# Reading a nanobody interface on an MmcQ family protein

The target is an MmcQ family protein. Its binding site consists mostly of loops, where aromatic and other hydrophobic side chains lie among several lysines.

Target sequence: MLTKKELIDYIDETYNLSPEYIFKKFPDYCVFRHQKSKKWFGVLMSVPEEKIYDDASDHRIIDILDLKVDPELGGILRGKEGYFPAYHMNKEHWISVDLRKIEKLDELAGLIDGSFKSTQ

Starting nanobody, 116 residues: QLQLVESGGGLVQAGGSMRLSCAASGSIIGKAYGWHRQAPGKQRELVAAINEFLEVYDDSVKGRFTISRDNTKNTVYLQMNSLKVEDTAVYYCARAEDFGDDPLYWGQGTQVTVSS

This is the structural model for those sequences.
Amino acid sequence: MLTKKELIDYIDETYNLSPEYIFKKFPDYCVFRHQKSKKWFGVLMSVPEEKIYDDASDHRIIDILDLKVDPELGGILRGKEGYFPAYHMNKEHWISVDLRKIEKLDELAGLIDGSFKSTQ
Amino acid sequence: QLQLVESGGGLVQAGGSMRLSCAASGSIIGKAYGWHRQAPGKQRELVAAINEFLEVYDDSVKGRFTISRDNTKNTVYLQMNSLKVEDTAVYYCARAEDFGDDPLYWGQGTQVTVSS
Repeated sequence: MLTKKELIDYIDETYNLSPEYIFKKFPDYCVFRHQKSKKWFGVLMSVPEEKIYDDASDHRIIDILDLKVDPELGGILRGKEGYFPAYHMNKEHWISVDLRKIEKLDELAGLIDGSFKSTQ
Repeated sequence: QLQLVESGGGLVQAGGSMRLSCAASGSIIGKAYGWHRQAPGKQRELVAAINEFLEVYDDSVKGRFTISRDNTKNTVYLQMNSLKVEDTAVYYCARAEDFGDDPLYWGQGTQVTVSS
């Protein structure tokens, strides 16, 4: 399982960017955005599992990452376990990832980089 | 073509309150809206933004400003409380596909002047 801390540390090490906590109603949500353009390439949210999965019976808090993707890639990704239509962001241009379904950062690194480069 | 018209600006004393309105000529559903401001000699900066689910604020206005929307009136609002002289700027309404995207449509702006 990929942890929230491992993800934050990876982005800091790779892009020299810290999370920004800019959401009024959700102080634990954060955004990853470019320093100059201020465009967003990632949104990290801690949410109740039942908001994401209809069959969840636990009141467990899970960490999800929204990434910007082109619509064709987003359509392909939604067929994979742990990927789903973006929570709280535009579903055409963003995808949500359940961090629990990711064993290692390498599995996400390409998607994070694609989001970063397409939003420069 | 979509048009955005700001209103509600003017002169207000420090510590006072003011509400700005942004009327859109079409539906606001499914899009992100933001308030930006530009003080003399400074770059235009995002103040607050809203989509269907989330509201975000610049640190300089957090706790003092509230962004909101009325889908039936196709209008976005900025409630500004505890105003400071440094809040003096031209305030612009803007529309984008979602948060973090470049705005595609801008209003003409409304002047807000906060006097001591």

Numbering runs sequentially along each chain and follows no antibody scheme. The binder's CDR2 faces target Ile22, Phe23, Lys24, Phe26, Tyr29, Trp40 and His88. Its CDR3 meets target Lys39, Trp40, Lys68, Met89 and Asn90.

All structures and binding outcomes here are computed, and none has been measured. Each mutant is compared with the template, the best design up to that point.

## The edge formed by target His88 and Asn90

Q: Binder Phe53 rests against target His88, while Glu97 grazes target Asn90. Does F53D/E97R impair binding?

A: No, predicted binding improves greatly, and this mutant becomes the template. Asp53 hydrogen-bonds to His88, and Arg97 lies against target Asn90 and His93, despite the like charge of target Lys68 nearby. Binder Glu55 gains a backbone hydrogen bond with target Lys24. A polar partner may suit His88, but neither change can be credited alone.

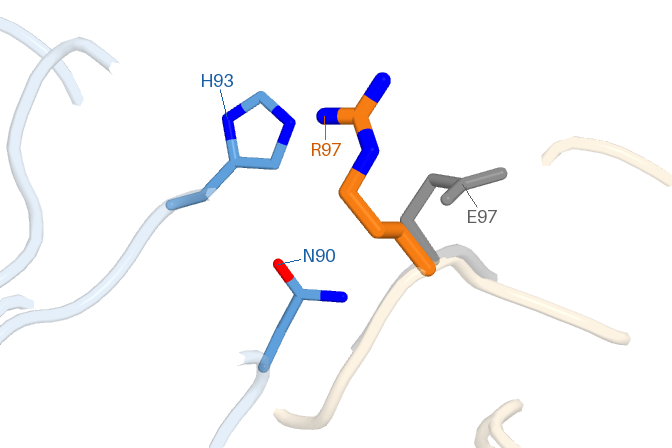
E97R beside target Asn90 and His93, with the old side chain gray, the new one orange and target residues blue. These views use one predicted model apiece and draw its polar contacts as dashes; the description keeps to bonds found in a majority of the models.

## CDR2 and the aromatic patch

Q: Binder Leu54 nestles among target Phe23, Phe26, Tyr29 and His88. Is L54V positive, negative or null for affinity?

A: Negative, the prediction says. Valine loses Tyr29, probably because it is too short to span the patch, although binder Gly100 gains a backbone hydrogen bond with target Trp40.

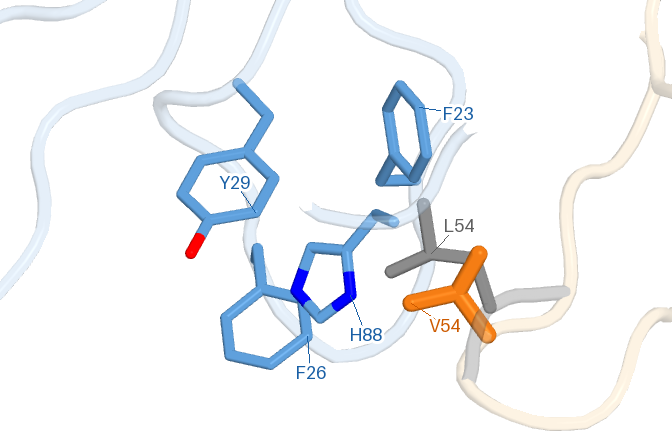
L54V among target Phe23, Phe26, Tyr29 and His88.

Q: Next to Leu54 in that patch, binder Glu55 pairs its backbone with target Lys24. Does L54M/E55R reduce affinity?

A: Yes, predicted affinity falls sharply. Met54 misses target Tyr29, Arg55 gives up the backbone bond and only brushes target Phe23, and binder Arg97 leaves target Asn90. Both a poorer fit and a positive charge near the target's lysines could contribute.

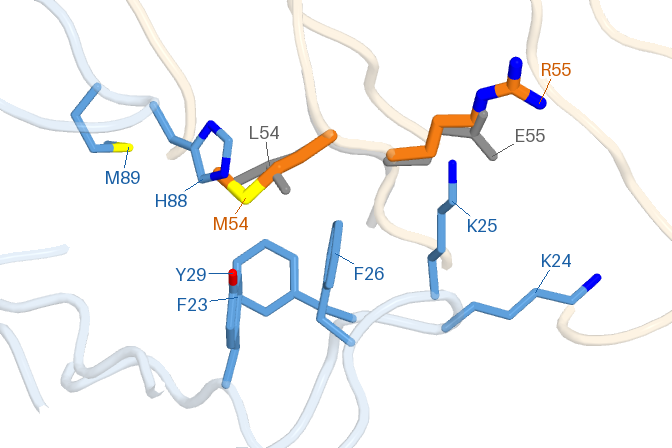
L54M/E55R with target residues including Phe23, Lys24, Lys25 and Tyr29.

Q: Binder Val56 touches target Ile22, Phe23 and Trp40, while Asp98 lies against target Met89 and Asn90, hydrogen-bonding to the latter's backbone. What verdict describes the binding consequence of V56F/D98K?

A: Decline, and the predicted drop is large. The complex cannot be modelled reliably, so its contacts are unknown. Phenylalanine may crowd the patch, and lysine cannot accept a hydrogen bond as aspartate can.

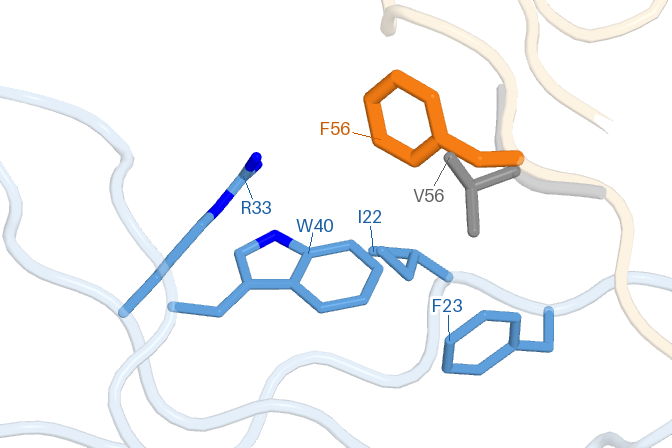
V56F beside target Ile22, Phe23, Arg33 and Trp40.

Q: L54R replaces the binder leucine that sits among the target's aromatic rings. A colleague expects poorer binding than the template's. Do you agree?

A: Yes, predicted binding is far poorer. No dependable placement emerges, plausibly because burying a charge in this hydrophobic patch is costly.

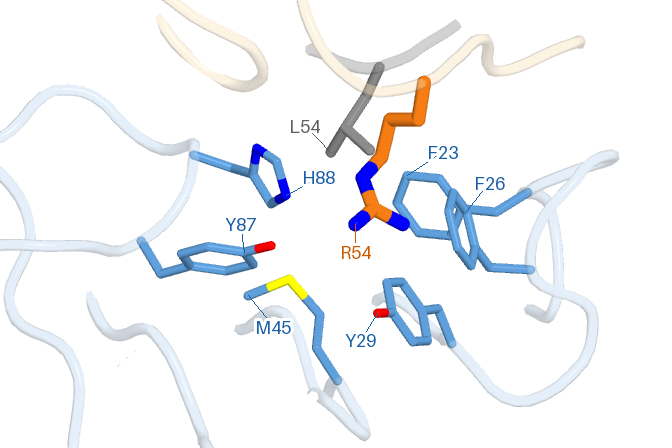
L54R with target residues including Phe23, Phe26, Tyr29 and His88.

Q: Binder Asn51 hydrogen-bonds to the backbone of target His88, and Asp53 also bonds to that histidine. Does N51R/D53N impair binding?

A: Yes, modelled binding is impaired. Arg51 keeps the backbone bond and binder Glu52 gains a bond to His88, but Asn53 only skims target Lys25, Phe26 and His88. The bulky arginine may shift the loop, though the pair leaves the cause open.

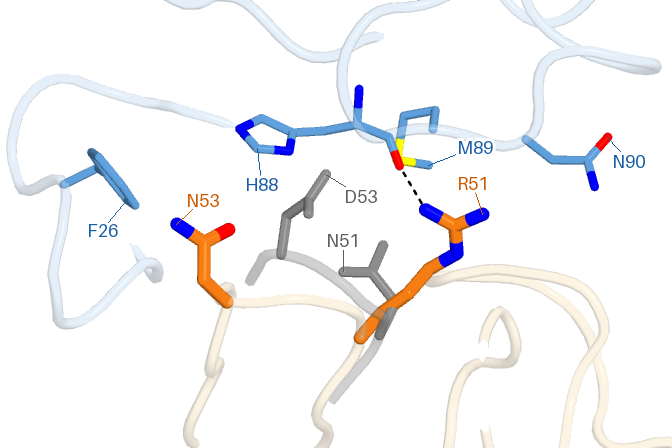
N51R/D53N near target Phe26, His88, Met89 and Asn90.

Q: Binder Val56 fits against target Ile22, Phe23 and Trp40. Would you rate V56T positive, negative or null for affinity?

A: Negative, by prediction. Thr56 loses Trp40, and binder Asp53 eases away from target His88 as Glu52 bonds to it. Threonine has nearly valine's shape, so its hydroxyl is the likely liability in these nonpolar surroundings.

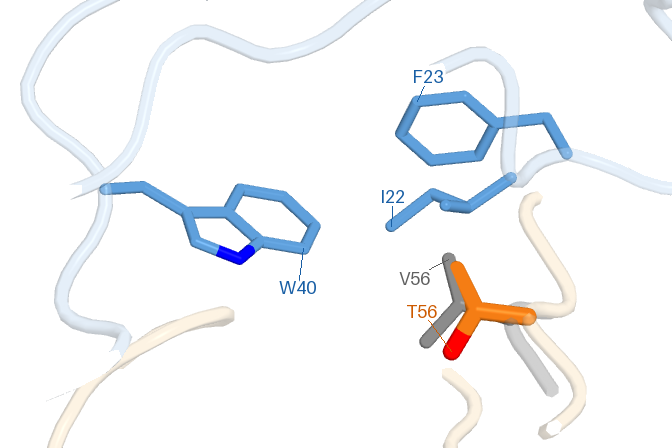
V56T against target Ile22, Phe23 and Trp40.

## The polar rim

Q: Binder Arg97 lies along target Asn90 and His93, close to target Lys68. Does R97V reduce affinity?

A: No, computed affinity seems steady, and the template keeps Arg97. Valine retains only Asn90. Arginine therefore looks dispensable, perhaps because its extra contact is offset by repulsion from Lys68.

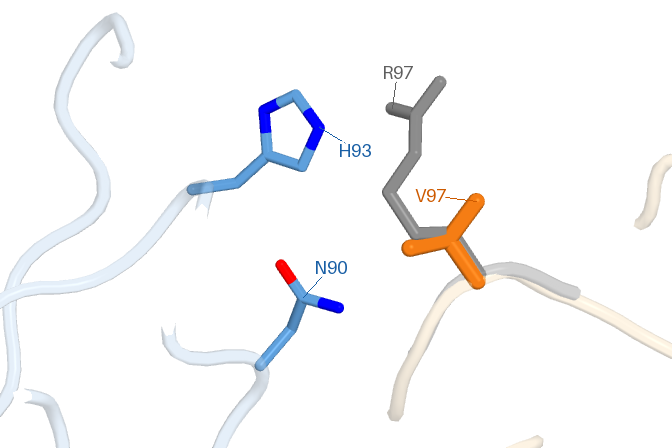
R97V beside target Asn90 and His93.

Q: Binder Glu52 has no lasting target contact, and Glu55 shares a backbone bond with target Lys24. What does E52D/E55D do to binding?

A: Improvement, as predicted by the comparison, and both changes enter the template. Asp52 still has no steady partner and Asp55 keeps the same bond, so these contacts do not explain the gain.

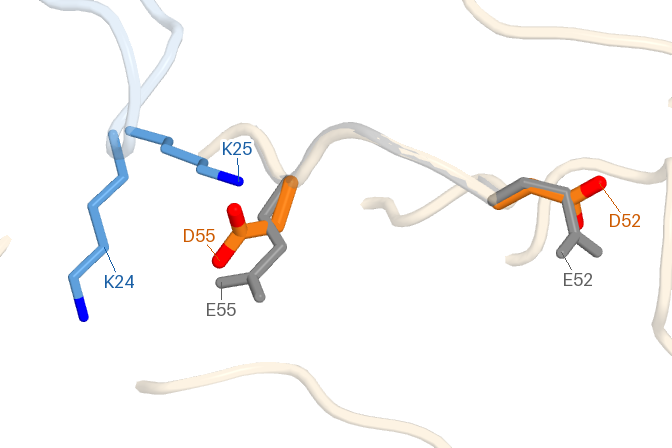
E52D/E55D near target Lys24 and Lys25.

Q: Binder Tyr57 now has a backbone bond with target Ile22 and leans on Lys24, while binder Arg97 meets target Asn90 and His93. Is a colleague justified in thinking Y57A/R97Y binds more poorly?

A: Yes, predicted binding is much weaker. Ala57 has no stable contact, Tyr97 scarcely reaches Asn90 and His93, and binder Asp55 loses its bond with Lys24. Loosening at both CDRs may be responsible.

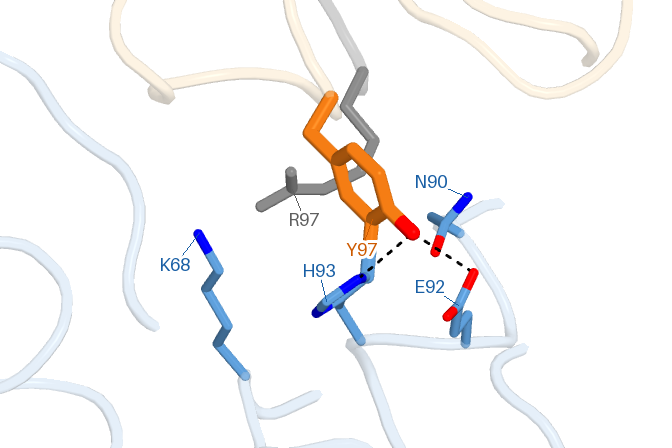
R97Y with target Lys68, Asn90, Glu92 and His93.

## Around target Trp40 and His88

Q: Binder Phe99, in CDR3, presses against target Trp40 and Met89. Does F99L impair binding?

A: No, it improves predicted binding and joins the template. Leu99 keeps only Trp40, but binder Gly100 gains a backbone bond with that tryptophan, Leu54 picks up target Tyr29, and Asp102 settles against target Lys39. Binder Asp55 and Arg97 lose target Lys24 and Asn90, respectively. The smaller side chain may let CDR3 seat better.

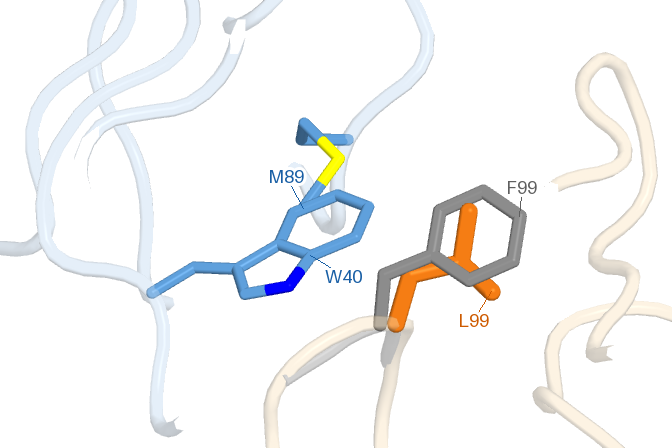
F99L against target Trp40 and Met89.

Q: Binder Asp53 bonds to target His88, and Leu99 touches target Trp40. Is D53Y/L99K positive, negative or null for affinity?

A: Strongly negative in the prediction, with no trustworthy arrangement of the complex. A bulky ring beside His88, a charge against Trp40, or both could be at fault.

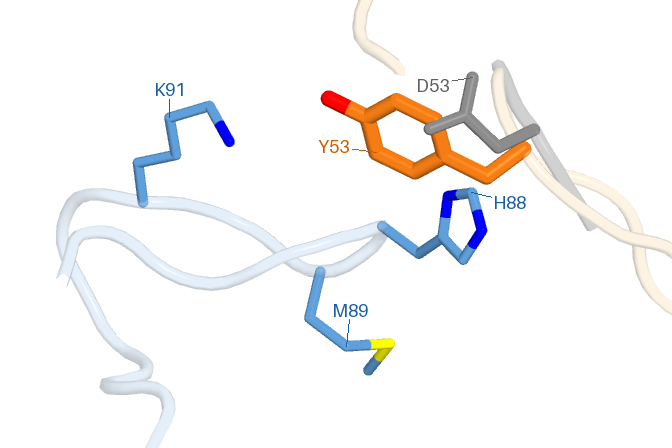
D53Y, laid onto the earlier design's pose, near target His88, Met89 and Lys91.

Q: D53S/L99F alters the same binder contacts with target His88 and Trp40. Does it reduce affinity?

A: Yes, computed affinity decreases. Ser53 preserves the His88 contacts and Phe99 regains target Met89. However, binder Leu54 loses target Tyr29, Gly100 loses its bond with Trp40, and framework Lys62 loses a bond to the backbone of target Tyr21. Since F99L helped alone, reversing it probably explains at least part of the decline.

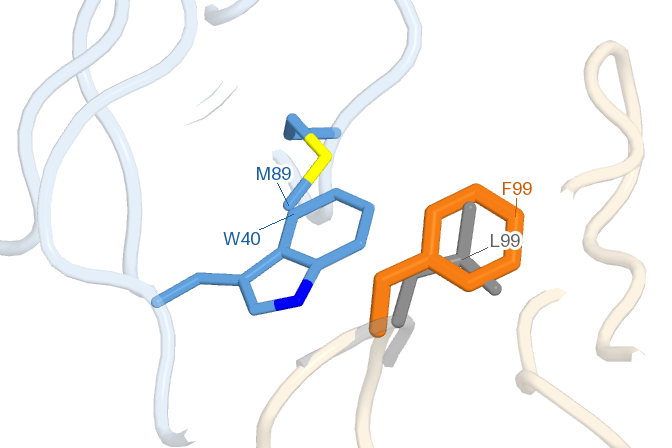
L99F beside target Trp40 and Met89.

Q: Binder Asn51 bonds to the backbone of target His88, and Asp102 forms a salt bridge with target Lys39. Which verdict sums up the effect of N51I/D102R on binding?

A: Decline, predicted to be steep. Ile51 merely grazes target His88 and Met89, and Arg102 finds no steady partner. Binder Asp53 shifts to target Phe26 as Asp52 takes over His88, and Tyr57 loses its bond with target Ile22. Removing a hydrogen-bonding side chain and reversing a paired charge could each be costly.

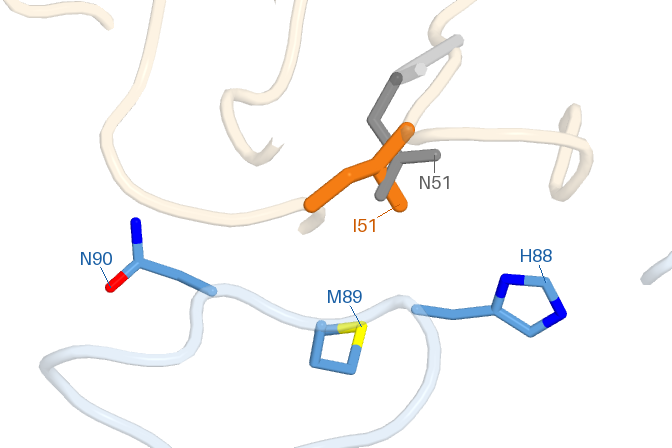
N51I near target His88, Met89 and Asn90.

Q: Binder Arg97 now touches target His93, and Leu99 target Trp40. A colleague suspects R97S/L99V binds more poorly. What is your opinion?

A: The prediction sides with the colleague. Ser97 only brushes target Asn90, while Val99 meets target Trp40 and Met89. Farther away, binder Tyr57 and Lys62 lose their contacts with target Ile22, Lys24 and Tyr21, suggesting that the whole binder sits differently.

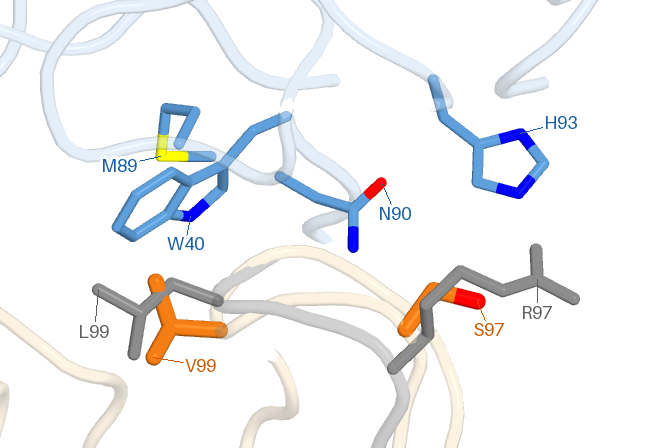
R97S/L99V with target Trp40, Met89, Asn90 and His93.

Q: Binder Asp53 both touches and hydrogen-bonds to target His88. Does D53N alone impair binding?

A: No, predicted binding is left intact, and the template keeps Asp53. Asn53 stays against His88 and bonds to its backbone, so a negative charge seems unnecessary. This casts suspicion on N51R in the earlier pair, although that template was different.

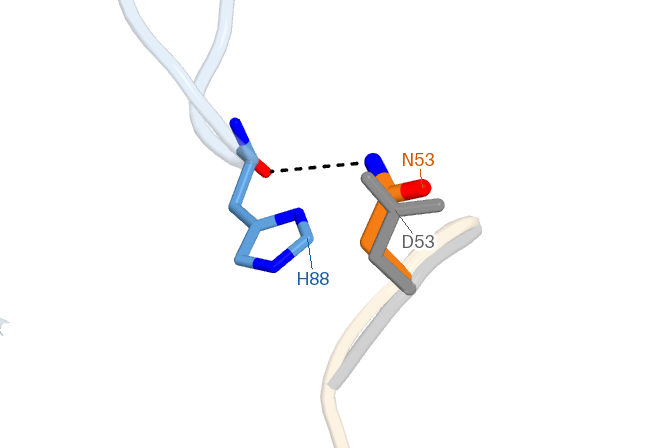
D53N beside target His88.

## Backbone contacts and their neighbours

Q: Binder Tyr57 has a backbone bond with target Ile22 and rests on Lys24, while binder Asp101 forms a salt bridge with target Lys68. How would you rate Y57Q/D101E for affinity: positive, negative or null?

A: Null, according to the prediction, so the template stands. Gln57 keeps the backbone bond without the Lys24 contact, and Glu101 keeps the bridge. Binder Asp55 regains its bond with Lys24, while Lys62 loses target Tyr21 and Asp102 fits less closely against target Lys39. Preserving the backbone bond and the charge may be enough.

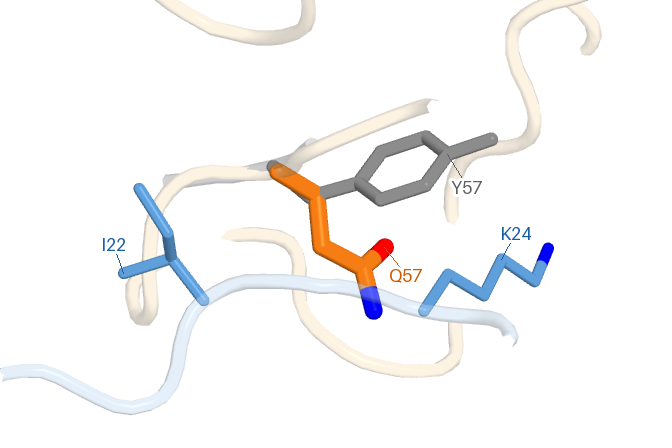
Y57Q with target Ile22 and Lys24.

Q: Binder Val56 contacts target Ile22, Phe23 and Trp40, and Gly100 pairs its backbone with that same tryptophan. Does V56L/G100Y reduce affinity?

A: Yes, modelled affinity drops greatly. Leu56 retains only Trp40. Tyr100 lacks the backbone bond, instead bonding to target Arg33 and touching Lys38, Lys39 and Trp40. Binder Tyr57 and Lys62 lose their contacts too, so the added bulk may be prying the surfaces apart.

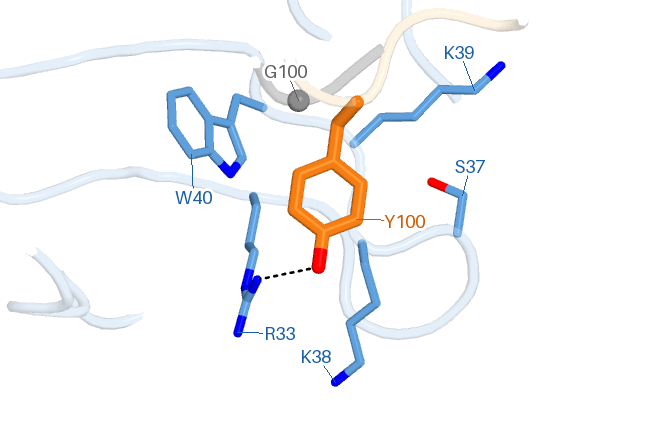
G100Y among target Arg33, Ser37, Lys38, Lys39 and Trp40.

Q: With binder Asp53 bonded to target His88 and Leu99 against target Trp40, what verdict describes the binding consequence of D53L/L99K?

A: Decline, a large one in the prediction, and no convincing bound structure emerges. Both mutants containing L99K fare this way, which implicates a charge beside Trp40. Each also removes the small polar residue at binder position 53, so the cause remains uncertain.

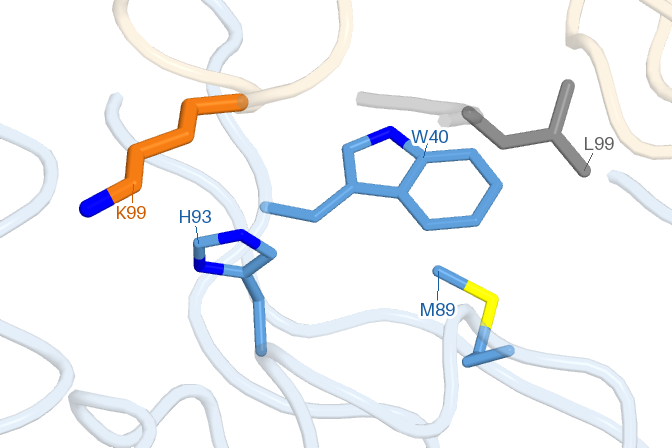
L99K, laid onto the earlier design's pose, near target Trp40, Met89 and His93.

## The whole interface

The best design in the series carries E52D/F53D/E55D/E97R/F99L. Its interface is modelled with confidence, and its predicted binding is far better than that of the start.

Final sequence: QLQLVESGGGLVQAGGSMRLSCAASGSIIGKAYGWHRQAPGKQRELVAAINDDLDVYDDSVKGRFTISRDNTKNTVYLQMNSLKVEDTAVYYCARARDLGDDPLYWGQGTQVTVSS

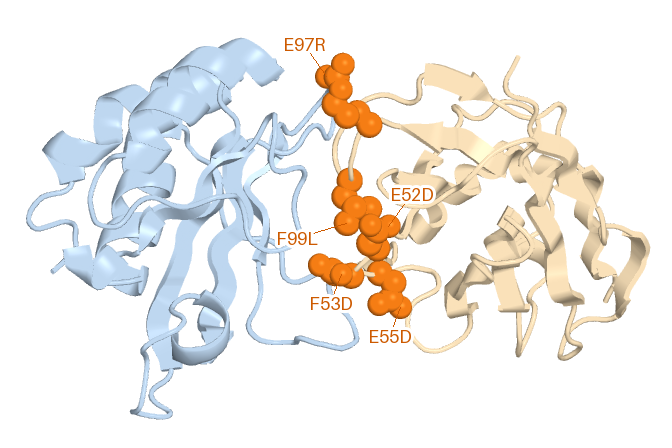
The final complex, with the target pale blue, the binder pale orange and side chains that differ from the start as orange spheres.

What does this target want from a binder? In CDR2, the predictions favor leucine at 54 and valine at 56 against the aromatic patch. Around target His88, they favor asparagine at 51 and a small hydrogen-bonding residue at 53, either aspartate or asparagine. Aspartates at 52 and 55 are preferred as a pair, while position 57 seems to matter chiefly for its backbone bond with target Ile22.

In CDR3, the predictions favor leucine at 99 against target Trp40. They also support keeping Asp98 by target Asn90, glycine at 100, and acidic residues at 101 and 102 facing target Lys68 and Lys39, although these positions were changed only in pairs. Position 97 accepts arginine or valine.

The predictions argue against a shorter or charged side chain at binder position 54 and a polar one at 56. With less certainty, because the evidence comes from paired changes, they also discourage extra bulk at 51, 53, 56 and 100, and positive charge at 51, 55, 98, 99 and 102 opposite this lysine-rich site.